The target is a peptidylprolyl isomerase from Dikarya, an enzyme that speeds the cis-trans switching of peptide bonds preceding proline. Its site is a largely aromatic pocket, bordered by a nonpolar loop and a charged rim.

Target sequence: MSAPATTQIEVLQEGDGKTFPKIGDLVTIHYTGTLENGKKFDSSRDRGKPFQCTIGVGQVIKGWDTGIPKLSLGSRSKLTIPGHEAYGPRGFPGLIPPNATLIFDVELIGIN

Starting minibinder, 79 residues: QKKENLNLILILISAAEIAGLSKRTIKKLKKARKAYKKNGYFSKKEKKILFDSIDEVELRPVLGPGDILDKFRKVLKSQ

This is the structural model for those sequences.
Amino acid sequence: MSAPATTQIEVLQEGDGKTFPKIGDLVTIHYTGTLENGKKFDSSRDRGKPFQCTIGVGQVIKGWDTGIPKLSLGSRSKLTIPGHEAYGPRGFPGLIPPNATLIFDVELIGIN
Amino acid sequence: QKKENLNLILILISAAEIAGLSKRTIKKLKKARKAYKKNGYFSKKEKKILFDSIDEVELRPVLGPGDILDKFRKVLKSQ
């Protein structure tokens, strides 16, 4: 399967369908990140502590900034993020290869 | 273990660049990796640079390093 042109979202479990993050919101997220071959590179679930970031402002990869605001509170979704919306040609040396498509299983636990 | 530790430093350097740590700090981290590759151990000064950099990276929301930085702390403490 070839990489998508832009970040794709597959809803695995519906949220409330009405509360969505806005640009600048603090989001609280559990996630598991894998490469296309299934290798896990990161997981907040393994740490038992959710990840927090300010969304929509370039604090995190573009695929999160564009994708997370489309998720309603409480949802669990699969984000398939092409390399140019993730870490691009540089990758994350030691962890993520150049131009890698990243797959995130994302659970939106909190907004603000 | 030497190869694994070299990769842990590489991950820290990459995280530091993404997190926007100073060019001076990144240069010190790269020098510490080169020294470790040659010597197989970290000096006390290098350990402090590594610990301080891990702490600074963890103040910023960086996707990717997961609990790998906590693992690196354990390695540094064990030496």
């Amino acid at each position: 399967m070839s990489a998508p042109a832009t970040t794709q979202i597959e809803v695995l479990q519906e949220g409330d369908g009405k509360t969505f993050p806005k640009i600048g919101d603090l989001v609280t997220i559990h996630y598991t990140g894998t490469l296309e071959n299934g290798k896990k590179f990161d997981s907040s679930r393994d740490r038992g502590k959710p990840f927090q970031c300010t969304i929509g402002v370039g604090q995190v990869i573009k695929g999160w900034d564009t994708g997370i605001p489309k998720l309603s509170l409480g949802s669990r979704s699969k984000l398939t993020i092409p390399g140019h919306e993730a870490y691009g040609p540089r990758g994350f040396p030691g962890l993520i290869p150049p131009n890698a498509t990243l797959i995130f299983d994302v659970e939106l636990i909190g907004i603000n | 273990q030497k190869k694994e530790n070299l990769n842990l430093i590489l991950i820290l350097i990459s995280a530091a660049e993404i997190a926007g740590l100073s060019k001076r700090t990144i240069k010190k981290l790269k020098k510490a990796r080169k020294a470790y590759k040659k010597n197989g151990y970290f000096s006390k000064k290098e350990k402090k640079i590594l610990f301080d950099s891990i702490d600074e990276v963890e103040l910023r929301p960086v996707l990717g390093p997961g609990d790998i930085l906590d693992k690196f702390r354990k390695v540094l403490k064990s030496q």

On the target, Y31, F51, V60, I61, W64, Y87 and F104 form the pocket, F92 to L95 the loop, and D42, D46 and R47 the rim. All structures and binding outcomes here are computed predictions, not laboratory measurements. Each variant mutates the template, meaning the best binder so far.

What does G64->N/P65->R do to the binder's loop, where G64 makes a backbone hydrogen bond to target D42 and P65 rests against target F92? Predicted binding is far weaker, and the binder cannot be placed reliably. Glycine and proline may set the loop's shape, but their effects are not separated here.

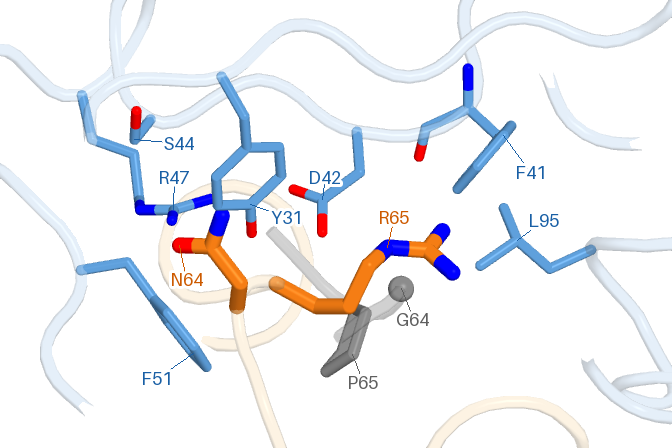
G64->N/P65->R is overlaid on the template's pose near target D42, R47 and L95, with old side chains gray, new ones orange and target residues blue. Throughout, dashed lines are the polar contacts of just the one model drawn; the text counts only contacts that most of the models share.

How does L10->P/D67->E fare, given that L10 touches target P93 and G94, and D67 touches target R47? It ranks worse. P10 only grazes P93, E67 lies near the like charges of target D42 and D46, and binder E17 loses its salt bridge to target R90. Either a proline in helix 1 or charge repulsion could be responsible.

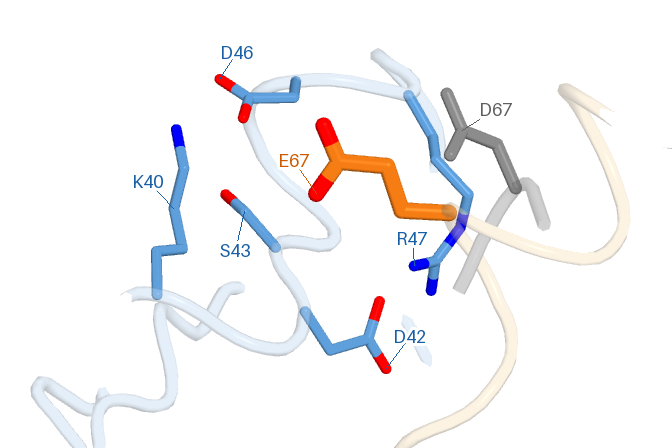
D67->E is shown with target D42, D46 and R47.

What if D67->N replaces that same aspartate in helix 4, beside target R47? Predicted affinity increases greatly, and this variant becomes the template. N67 hydrogen-bonds to target D46 and R47 and makes a backbone hydrogen bond to target D42, while binder I11 and D70 gain contacts with target L95 and R47, respectively. The amide probably relieves repulsion from the rim's aspartates while keeping a similar size and adding a hydrogen-bond donor.

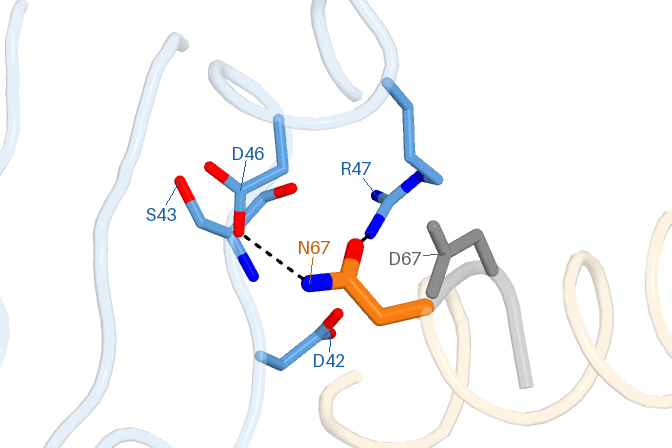
D67->N is shown with target D42, S43, D46 and R47.

What comes of L59->S/P61->K, where L59 has no lasting target contact and P61 lies against target F51, C53 and Q59? Predicted binding is stronger, so both mutations join N67 in the template. S59 makes no lasting contact either, whereas K61 touches target Q52 and Q59 and hydrogen-bonds to the Q52 backbone. That bond may help offset those lost from binder N7 and G64, though neither mutation is tested alone.

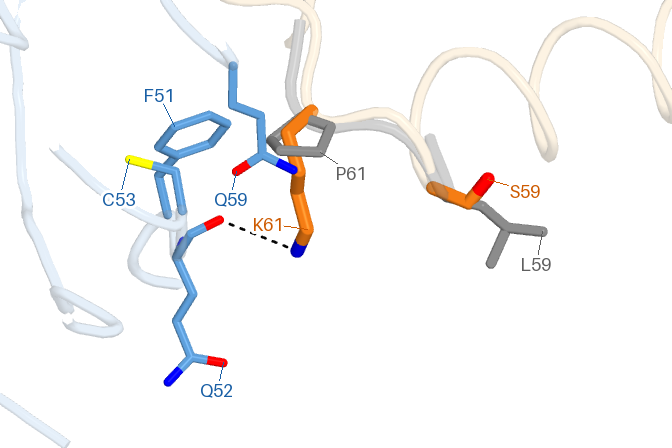
L59->S/P61->K is shown with target F51, Q52, C53 and Q59.

What is the effect of G64->H, at a glycine that now only brushes target Y31, F41, D42 and L95? It is predicted to destabilize the complex greatly. H64 makes only faint contact, and binder K61 loses its hold on target Q52. The loop may need glycine's small size or its unusual backbone angles.

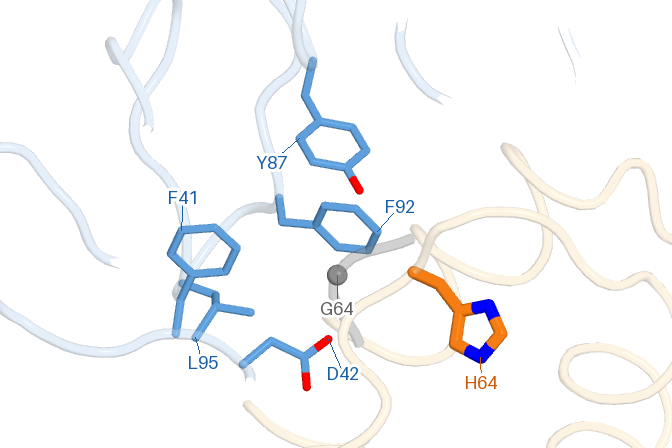
G64->H is shown with target F41, D42 and L95.

How does A15->Q affect helix 1, where the alanine sits against target F92? Predicted affinity is much lower, and no dependable pose emerges. The methyl group probably fits a space too tight for glutamine.

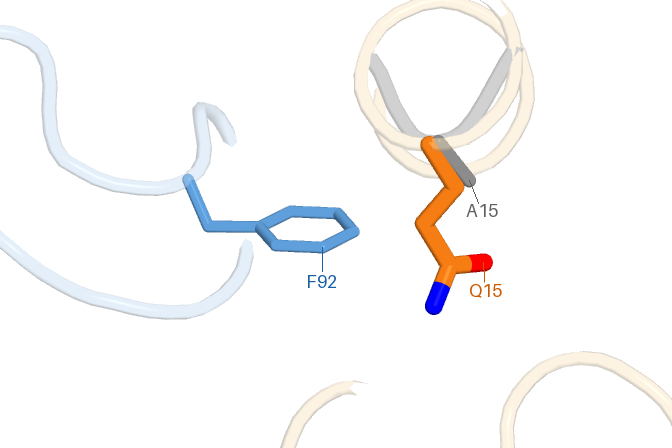
A15->Q is overlaid on the template's pose beside target F92.

And S14->E, at a serine that touches target F92 and P93 and hydrogen-bonds to the P93 backbone? The variant ranks far worse, with its placement uncertain. Glutamate cannot donate a hydrogen bond as the hydroxyl can, and it likely brings unwelcome bulk and charge to a nonpolar surface.

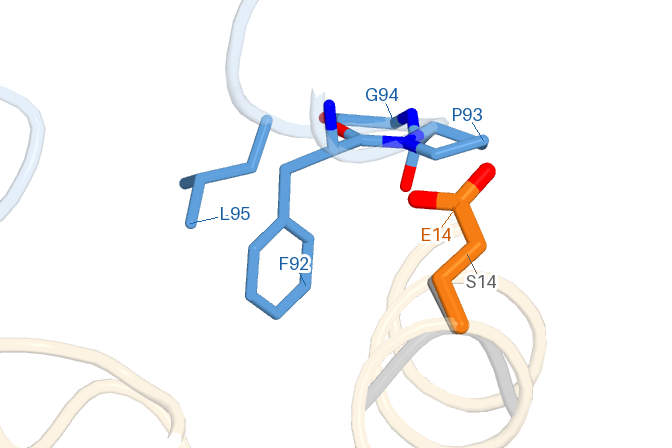
S14->E is overlaid on the template's pose near target F92, P93 and G94.

What happens with N67->S, at the asparagine bonded to target D42, D46 and R47? Predicted affinity decreases. S67 hydrogen-bonds to target D42, R47 and the S43 backbone but not to D46, and binder K61 and G66 lose hydrogen bonds. Serine may be too short to span the rim as asparagine does.

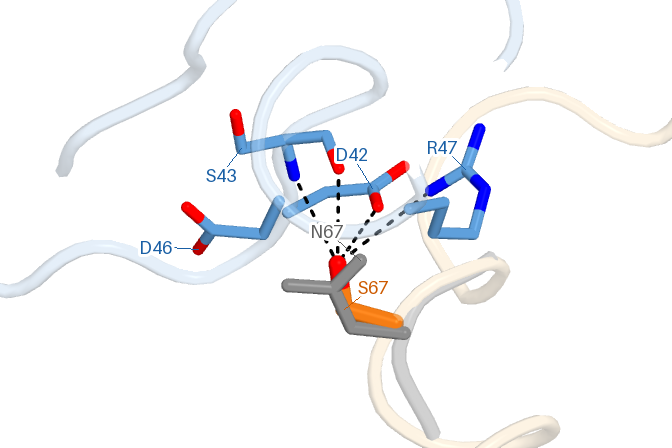
N67->S is shown with target D42, S43, D46 and R47.

Does A15->L suit the alanine's contact with target F92? Predicted binding is far weaker, with no trustworthy pose. Since nonpolar leucine fares as poorly as polar glutamine, size is the likelier problem.

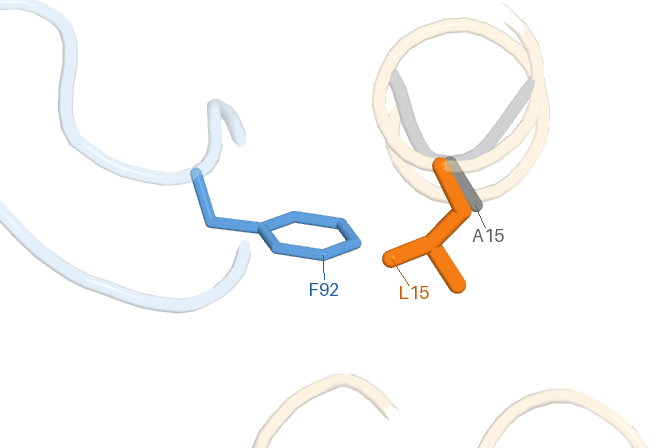
A15->L is overlaid on the template's pose beside target F92.

Where does N67->Y rank, replacing the amide that bonds to target D46 and R47? It ranks worse than the template. Y67 keeps the backbone bond to target D42 but lies against D46 and R47 without hydrogen-bonding to them, and binder I18 and K61 lose contacts. Surface contact seems a poor substitute for those polar bonds.

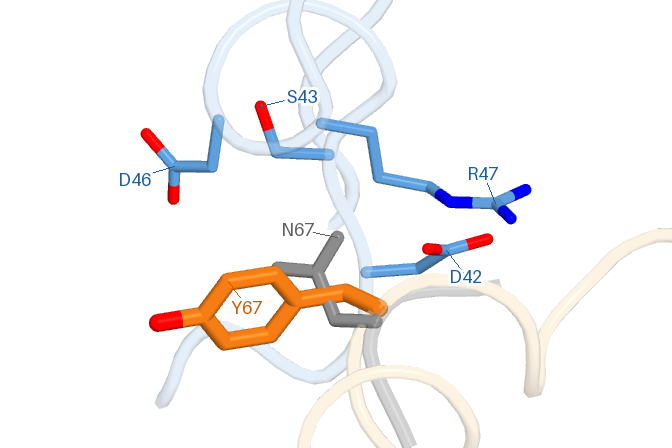
N67->Y is shown with target D42, D46 and R47.

What about N67->L, at the same link to target D42, D46 and R47? Predicted affinity decreases sharply. L67 keeps the backbone bond and touches both aspartates, but its side chain cannot hydrogen-bond, and binder K61 again leaves target Q52. Covering charged groups with pure hydrocarbon is probably costlier than offering them serine or tyrosine.

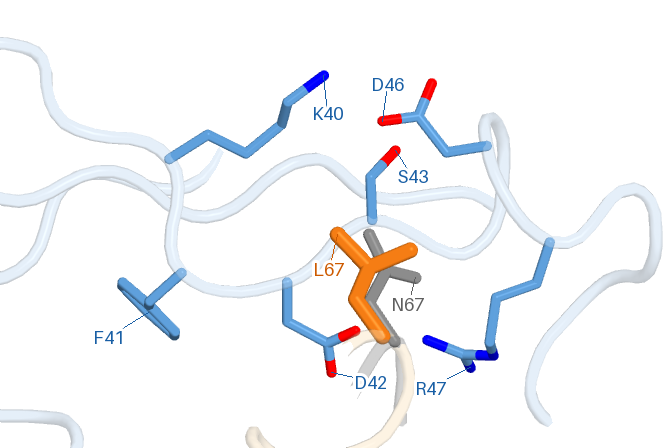
N67->L is shown with target D42, D46 and R47.

What follows from A15->I/L63->F, where A15 meets target F92 and L63 sits among target Y31, F51, I61, W64 and F104? The pair is predicted to destabilize the complex severely, and no reliable pose is found. Both mutations add bulk, so crowding at either place is plausible.

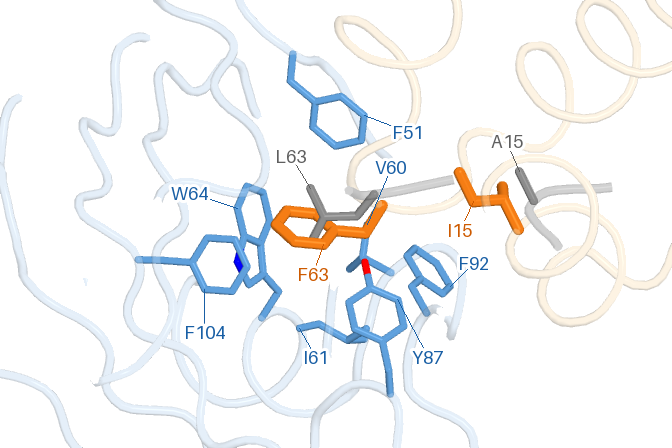
A15->I/L63->F is shown with target F51, W64, F92 and F104.

How does I11->L/R60->F compare, when I11 contacts target G94 and L95 and R60 just grazes target Q59? Predicted binding is much weaker. L11 now touches target F92 and L95, F60 finds no lasting partner, and binder K61, L63 and N67 lose packing against target Q52, F104 and D42, respectively. The binder may sit less snugly overall, but the cause cannot be assigned to one mutation.

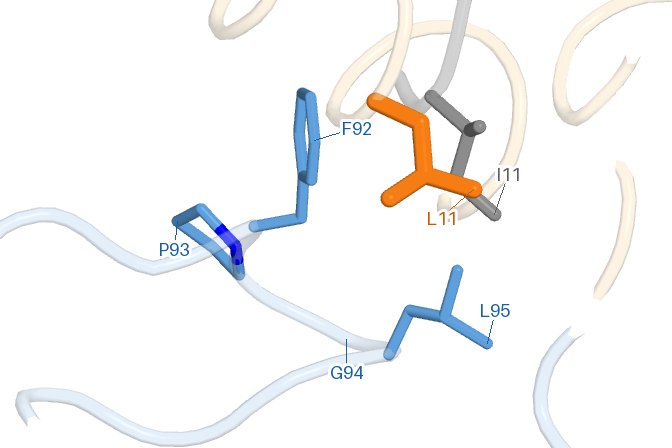
I11->L is shown with target F92, G94 and L95.

What does L63->F do alone, replacing the leucine that occupies the pocket and makes a backbone hydrogen bond to target Y87? Predicted affinity is far lower. F63 keeps all the leucine's partners and adds target V60, so its own contacts do not explain the result. Binder I18 and K61 lose contacts, however, suggesting that the larger ring displaces other parts of the interface.

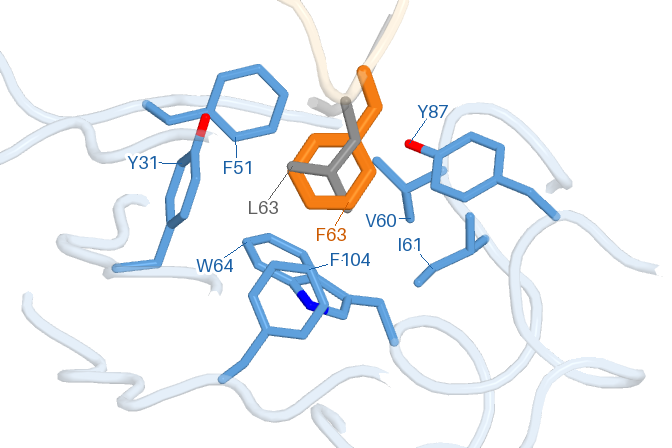
L63->F is shown with target Y31, F51, V60, W64 and F104.

And if L63->V changes that pocket leucine instead? Predicted affinity is about the same, and the template keeps leucine. V63 gives up target Y31 and I61, gains target V60 and retains the bond to target Y87. Binder G64 also regains its backbone bond to target D42, which may compensate for the smaller side chain.

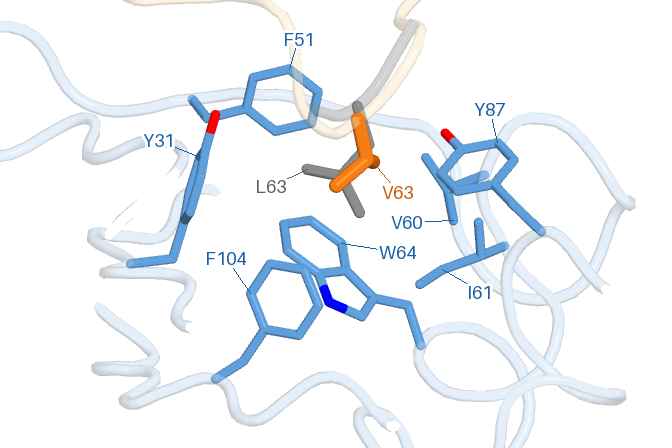
L63->V is shown with target F51, V60, W64 and F104.

What is the result of L50->Q/I68->A, where L50 in helix 3 has no persistent target contact and I68 in helix 4 only brushes target L95? The variant ranks far worse and cannot be positioned with confidence. Interface contacts offer little explanation, but one or both residues may support the binder's own hydrophobic core.

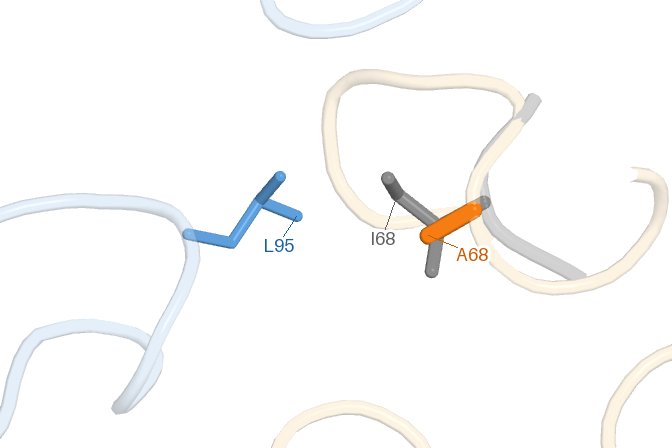
I68->A is overlaid on the template's pose near target L95.

How does A15->M/P65->A turn out, with both original residues resting on target F92? Predicted binding is far weaker. M15 still touches F92, while A65 leaves it and makes a backbone hydrogen bond to target D42. Extra bulk at binder position 15 would fit the earlier results, although losing proline's rigidity and contact could also matter.

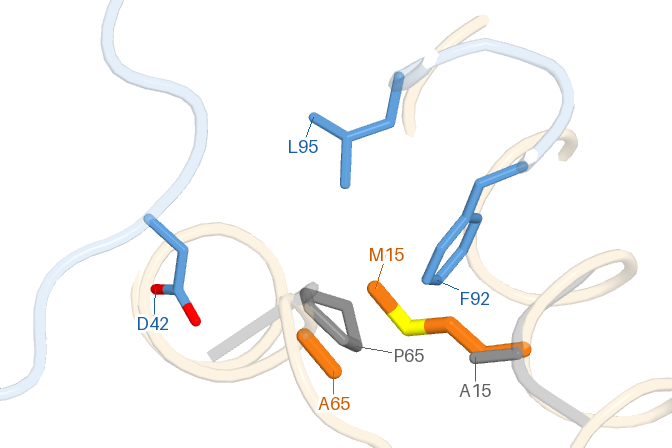
A15->M/P65->A is shown with target D42, F92 and L95.

What does L63->I change, given the leucine's contacts with target Y31, F51, I61, W64 and F104? Predicted binding is essentially unchanged, and the template stays. I63 has the same partners as valine did, and binder G64 again bonds to target D42. The pocket appears to accept several branched aliphatic shapes.

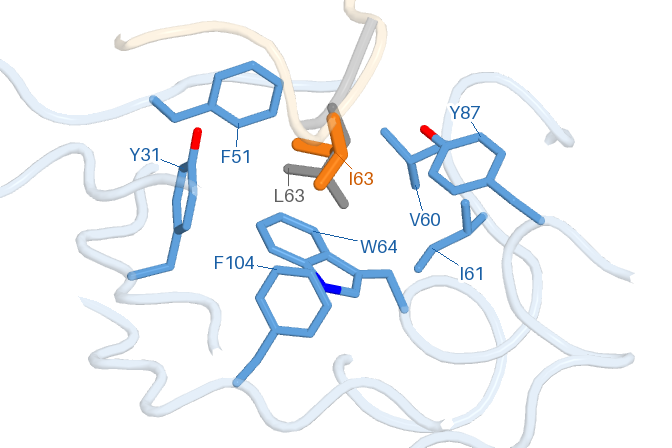
L63->I is shown with target F51, V60, W64 and F104.

The best design overall carries L59->S/P61->K/D67->N. It ranks far better than the start, and its interface is predicted with confidence.

Final sequence: QKKENLNLILILISAAEIAGLSKRTIKKLKKARKAYKKNGYFSKKEKKILFDSIDEVESRKVLGPGNILDKFRKVLKSQ

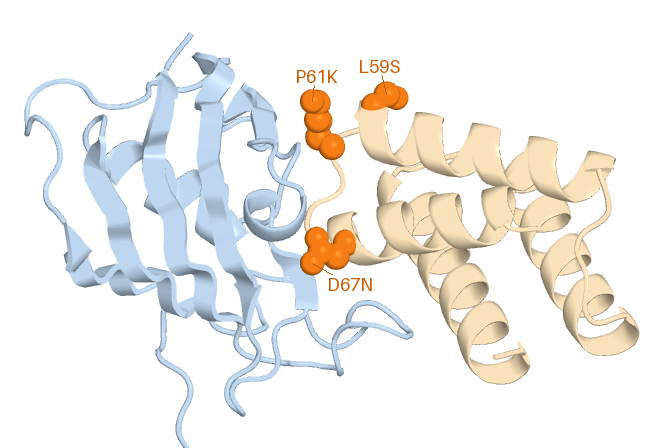
The final complex shows the target in pale blue and the binder in pale orange, with binder S59, K61 and N67 as orange spheres.

Against this target, the predictions favor a branched aliphatic residue at binder position 63 to occupy the pocket, with leucine, valine and isoleucine ranking alike and phenylalanine far below. At the charged rim they favor a neutral amide at position 67. Asparagine there gives the largest gain and outranks aspartate, serine, tyrosine and leucine. K61, which reaches the backbone of target Q52, is favored together with S59.

Along the target's F92 to L95 loop, the preferred binder presents nonpolar L10, I11, I18, V62 and P65 around two small residues, the hydrogen-bonding S14 and the close-fitting A15. The predictions argue against enlarging either of these or replacing binder G64. Less certainly, because the evidence comes from paired mutations, they also discourage proline in helix 1 and the loss of hydrophobic residues that may hold the binder's fold together.